# A nanobody against a Flavobacteriaceae thioredoxin

The starting design is a 126-residue nanobody with no reliably predicted way of sitting on its target, a thiol-disulfide isomerase/thioredoxin from Flavobacteriaceae. None of these binders has been made or assayed, so every structure and every effect on binding is a prediction.

Target sequence: MEISNSTAGEVVKIKETLVMQALENALSYSAYRDLVATHALDNTSTGHEQTEALSEYTQLNNARMRRLDKTLKSAEAITERFKNFSKRQTWLVLTESWCGDAAQSLPAIQKVAGLAPNIDFKIVLRDEHPKLMDAFLTNGSRSIPKLILFDEEQQKISADWGPRPSKATQMVQNYKAEHGSLTPEFKKDLQVWYTKDKGQNIFDDLAALIA

Starting design: QVQLVESGGGLVQAGDSLRLSCAASGRTRGILAAGWFRQALGKEREFVAVIQFIEGRTYYTDSVKGRFTISRDNAKNTVYLQMNSLKPEDTAVYYCARSRGYLGGLYYDEEEYDYWGQGTQVTVSS

Residues are numbered sequentially along each chain, not by an antibody scheme, and CDR1, CDR2 and CDR3 are the nanobody's binding loops. Each design is built from, and compared with, the best one so far, called the working design.

## The binder's three loops

The first design swaps tyrosine 102 to methionine and glutamate 112 to tyrosine, both in the binder's CDR3. With the starting placement uncertain, neither old residue has an identifiable partner. The predicted effect is negative. The variant also lacks a dependable position, so no contact explains the result, and the starting sequence remains the working design.

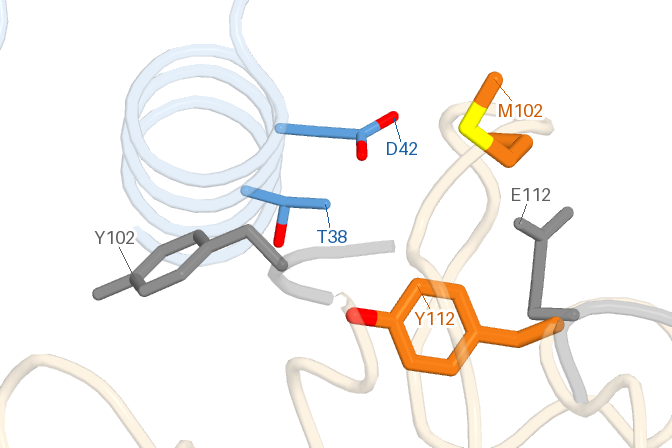
Tyrosine 102 to methionine and glutamate 112 to tyrosine near target Thr38 and Asp42, with the old binder laid onto the new pose, old side chains gray, new ones orange and target residues blue. These views use one predicted model apiece and draw its polar contacts as dashes; only those that persist from model to model count as bonds in the text.

Next, binder tyrosine 102 goes to lysine, replacing an aromatic ring of unknown role with a flexible, positively charged chain. This has a negative predicted effect and is dropped. The binder's placement stays unresolved.

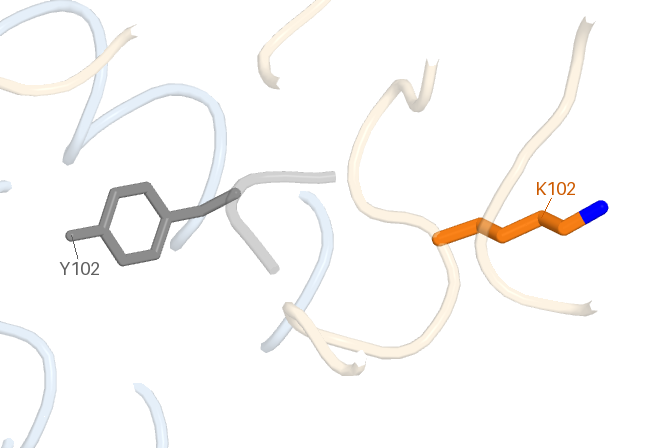
Tyrosine 102 to lysine, with the old binder overlaid on the new pose and no target residue close enough to draw.

Arginine 57 to serine in CDR2 comes together with glutamate 112 to glutamine in CDR3, neutralizing two residues that have no assigned partners. The pair's predicted effect is negative. There is still no trustworthy complex, and either swap could be responsible.

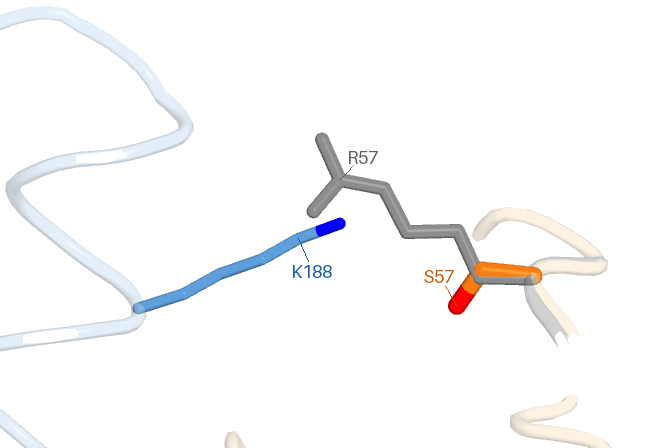
Arginine 57 to serine near target Lys188, with the old binder overlaid on the new pose.

Leucine 106 to phenylalanine keeps a CDR3 position of undetermined contacts hydrophobic, while making it larger and aromatic. The effect is predicted to be negative, so leucine stays. The model is too uncertain to show whether bulk is the problem.

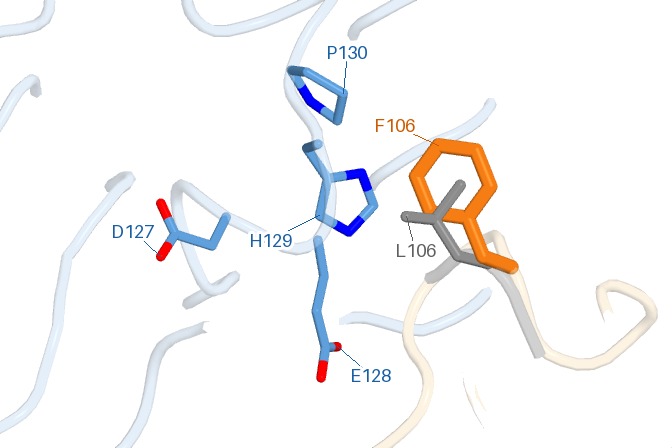
Leucine 106 to phenylalanine beside target Asp127, Glu128, His129 and Pro130.

Binder tyrosine 102 to leucine retains hydrophobic character but removes the ring and hydroxyl, whose partners remain unknown. The predicted effect is negative, again without a settled placement. Since neither lysine nor leucine matches tyrosine, something particular to its side chain may matter.

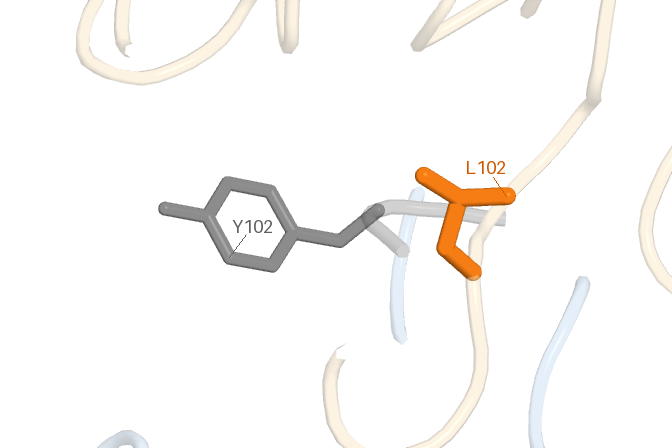
Tyrosine 102 to leucine, with the old binder overlaid on the new pose and no target residue within drawing range.

In CDR2, tyrosine 59 to aspartate puts a short acid in place of a ring with no established contacts. Here the predicted effect is negative. No clear binding site emerges to suggest a cause.

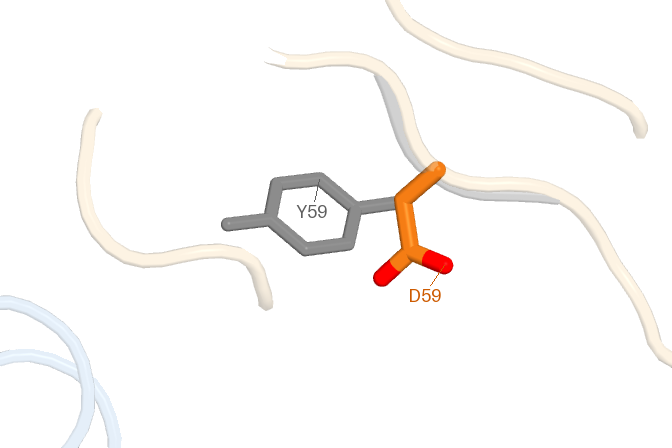
Tyrosine 59 to aspartate, with the old binder overlaid on the new pose and no target residue near enough to show.

Glycine 105 to aspartate adds a charged side chain at a CDR3 position whose surroundings are undefined. The swap has a negative predicted effect. Glycine allows backbone shapes that other residues resist, which could matter here, but the uncertain structure cannot confirm it.

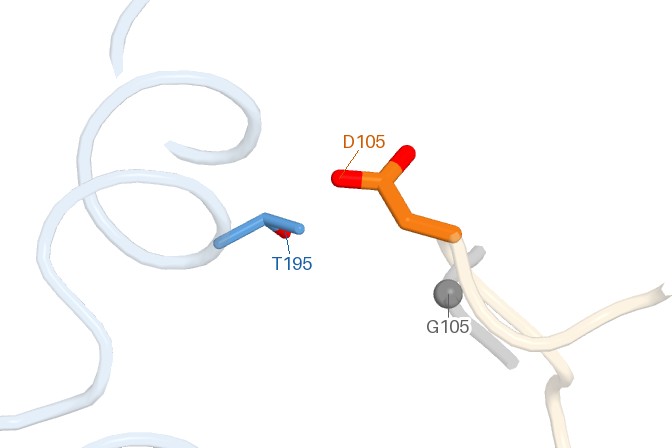
Glycine 105 to aspartate near target Thr195, with the old binder overlaid on the new pose.

Arginine 29 to methionine in CDR1 is paired with glutamate 112 to arginine in CDR3, neither old residue having a known partner. The predicted effect is strongly positive, and this becomes the working design.

The binder now takes a definite position. Its Arg112 forms a salt bridge with target Glu128 and both lies against and hydrogen-bonds to target His48, while its Met29 only grazes target Asp42. Charge reversal is a plausible explanation, because glutamate at 112 would repel the acid that arginine attracts. The swaps arrive together, however, so neither can take the credit alone.

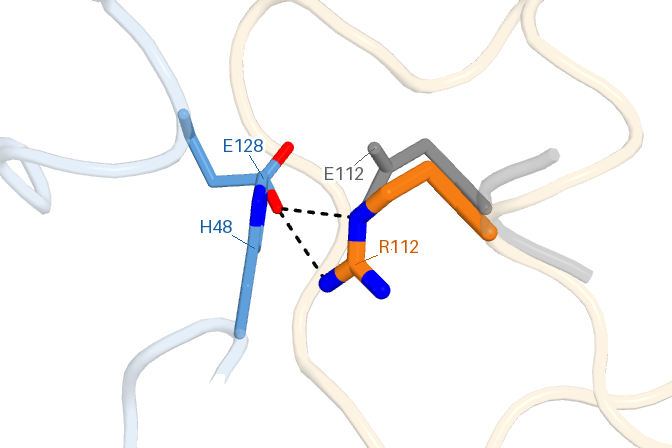
Glutamate 112 to arginine with target His48 and Glu128.

## The target's helical face

Isoleucine 54 to phenylalanine enlarges a CDR2 residue that rests against Ala31 in a target helix. Its predicted effect is strongly negative, and the binder loses its defined placement. Alanine's small side chain lets a partner come close to the helix, and a rigid ring probably cannot fit where isoleucine does.

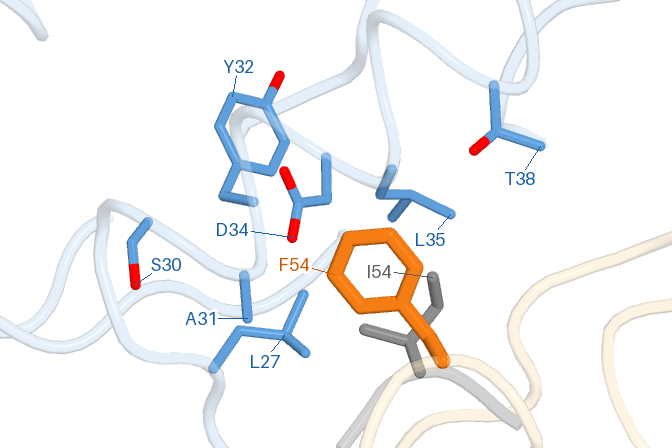
Isoleucine 54 to phenylalanine, laid onto the earlier design's pose, among target residues including Ala31, Asp34 and Leu35.

The neighboring binder residue hydrogen-bonds to target Ser28 and leans on target Ala31. Swapping it, glutamate 55 to methionine, keeps a similar length but removes the charge. The predicted effect is large and negative, and the complex becomes uncertain. A polar or acidic residue may be needed here, though that need not be because of this particular hydrogen bond.

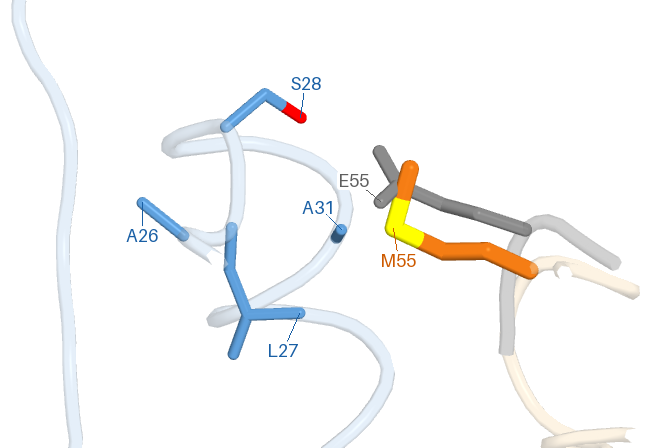
Glutamate 55 to methionine beside target Ala26, Leu27, Ser28 and Ala31.

Leucine 32 to proline alters a CDR1 residue in light contact with target Leu35, Thr38 and His39. A strongly negative effect is predicted, with no dependable placement left. Proline restricts the backbone and removes its amide hydrogen, so the cost could come from a reshaped loop as well as from losing leucine's fit.

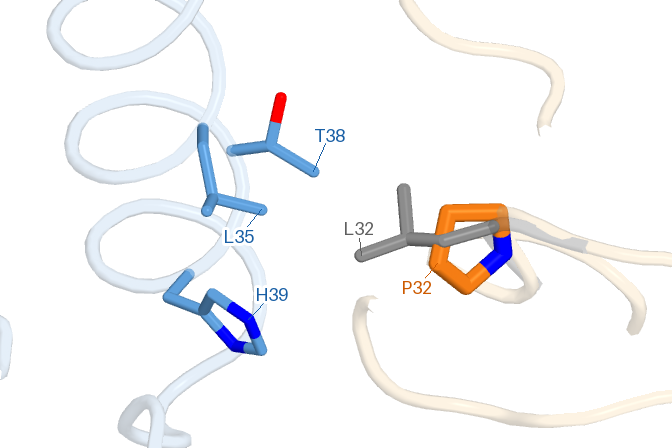
Leucine 32 to proline, laid onto the earlier design's pose, near target Leu35, Thr38 and His39.

## Around target Glu128 and the nearby loops

Leucine 106 to isoleucine moves a branch point in a CDR3 residue that lies against target Glu128 and hydrogen-bonds to it through its own backbone. The predicted effect is negative, so the working design keeps leucine.

Isoleucine preserves both interactions, but others shift. Binder Gly105 trades a backbone hydrogen bond to target His129 for one to Glu128, and binder Arg112 no longer nestles against target His48. Binder Arg27 gains a salt bridge to target Asp42, and binder Gly104 a backbone hydrogen bond to target Asn25. Branching next to the backbone may disturb the loop enough to outweigh those gains.

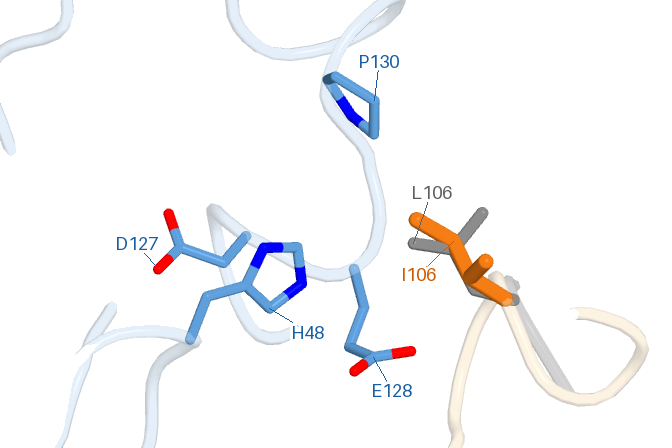
Leucine 106 to isoleucine with target His48, Asp127, Glu128 and Pro130.

Leucine 32 to tyrosine in CDR1 and leucine 103 to phenylalanine in CDR3 introduce two aromatic rings. The first leucine brushes target Leu35, Thr38 and His39, and the second brushes target Glu128. Together the swaps have a strongly negative predicted effect, and the binder's position is no longer clear. Either ring might crowd the interface, since a light contact does not guarantee spare room.

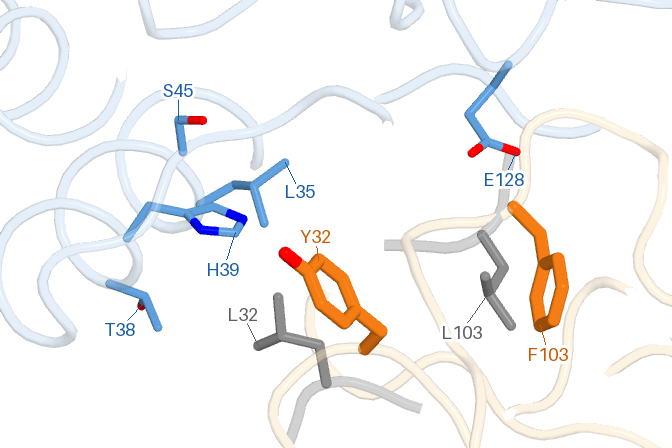
Leucine 32 to tyrosine and leucine 103 to phenylalanine with target Leu35, Thr38, His39, Ser45 and Glu128.

Glycine 101 to glutamine adds a polar side chain at a CDR3 position with no consistent target contact. The predicted effect is positive, and the swap joins the working design.

Binder Gln101 hydrogen-bonds to the backbone of Ser45 in a target loop, and binder Arg100 gains a salt bridge with target Asp42. Loops often leave backbone groups available for bonding, and glutamine appears long enough to reach one. Replacing glycine may also steady this stretch of CDR3.

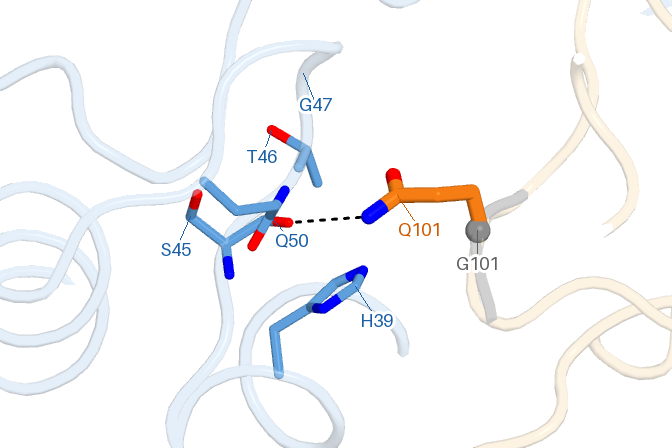
Glycine 101 to glutamine near target His39, Ser45, Thr46, Gly47 and Gln50.

## The flanks of CDR2 and CDR3

Tyrosine 59 to arginine changes a CDR2 residue that has no lasting contact with the target. A positive effect is predicted, and arginine is carried forward.

Binder Arg59 hydrogen-bonds to target Asn25 and to the backbone of target Glu24, while binder Arg57 settles against Asn25. Arginine's reach and hydrogen-bond donors likely suit these oxygen atoms. Aspartate offers neither, which fits its earlier negative result, although that swap was made in the starting design.

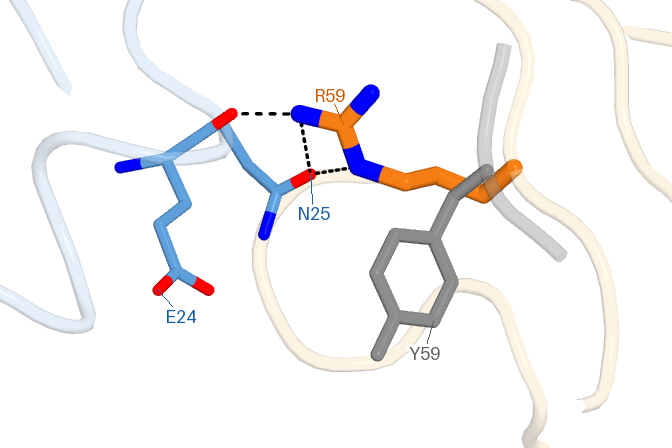
Tyrosine 59 to arginine with target Glu24 and Asn25.

Isoleucine 54 to valine and leucine 106 to valine each shorten a binder side chain. In the working design, Ile54 touches target Ala31 and Leu35, and Leu106 sits against target Glu128 with a backbone hydrogen bond to it. The predicted effect is negative, and neither swap is kept.

Binder Val54 reaches only Ala31, and Val106 retains only the hydrogen bond. Binder Tyr102 also loses contact with target Leu125, though binder Leu32 now rests on target Leu35. The backbone bonds of binder Gly104 and Gly105 rearrange as they do with isoleucine at 106. Looser packing and a shifted loop are plausible costs, but the two swaps' shares cannot be separated.

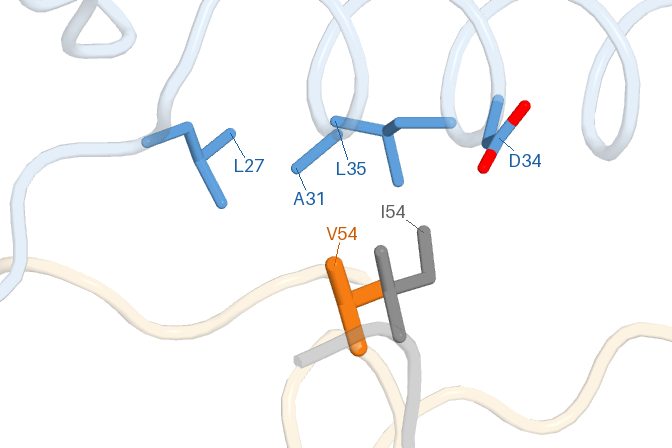
Isoleucine 54 to valine beside target Leu27, Ala31, Asp34 and Leu35.

Glutamine 52 to asparagine in CDR2 and aspartate 109 to lysine in CDR3 change residues that make no persistent target contact. Their joint predicted effect is positive, and both enter the working design.

Neither new residue engages the target steadily, and binder Glu55 loses its contacts with target Ser28 and Ala31, so the contacts do not explain the gain. A more positive binder might suit the acidic residues around this site, but that is conjecture. The result also suggests that methionine's earlier cost at 55 involves more than a lost hydrogen bond.

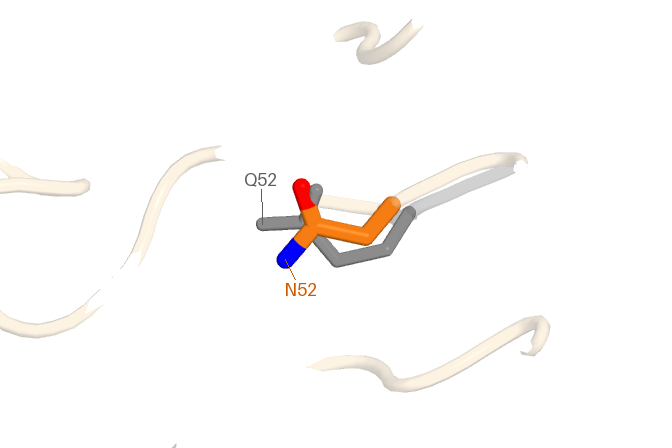
Glutamine 52 to asparagine, with no target residue close enough to draw.

## The whole interface

This working design is the best overall, with a large positive predicted effect relative to the start. It carries Met29, Asn52, Arg59, Gln101, Lys109 and Arg112, and its interface is modelled with confidence.

Final design: QVQLVESGGGLVQAGDSLRLSCAASGRTMGILAAGWFRQALGKEREFVAVINFIEGRTRYTDSVKGRFTISRDNAKNTVYLQMNSLKPEDTAVYYCARSRQYLGGLYYKEERYDYWGQGTQVTVSS

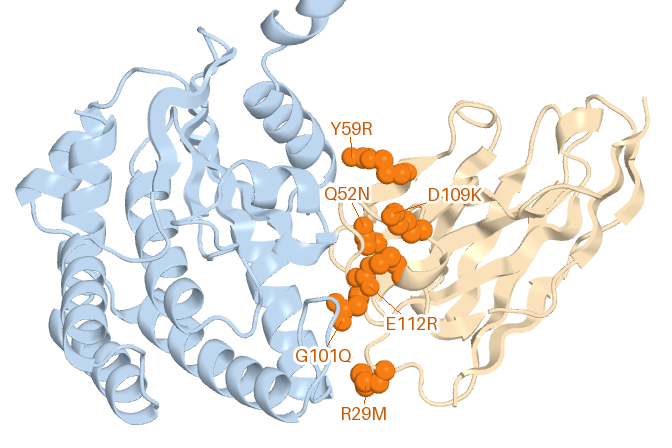
The final complex, with the target pale blue, the binder pale orange and side chains that differ from the start as orange spheres.

The predictions favor a binder that meets this target's acids and exposed backbone with long hydrogen-bond donors. Binder Arg27 and Arg100 pair with target Asp42, and binder Arg112 with target Glu128. Binder Arg57 and Arg59 bond to the target backbone around Glu24, while binder Gln101 reaches that of Ser45.

At the hydrophobic contacts, they favor closely fitting shapes. Binder Ile54 lies against target Ala31, Asp34 and Leu35, and binder Leu32 against target Thr38 and His39, both apparently suited by medium aliphatic side chains. Binder Tyr102 covers target Leu27, Leu35 and Leu125 while bonding to the backbone of target Asn25, a residue that binder Tyr107 also touches. The backbone of binder Gly104, Gly105 and Leu106 holds target Glu128, with the leucine also meeting target Pro130.

On the binder, the predictions argue against phenylalanine at 54, methionine at 55, proline at 32 and paired aromatic rings at 32 and 103, which carry the largest costs. They also disfavor aspartate at 59 or 105, and favor keeping tyrosine at 102 and leucine at 106 over every replacement tried.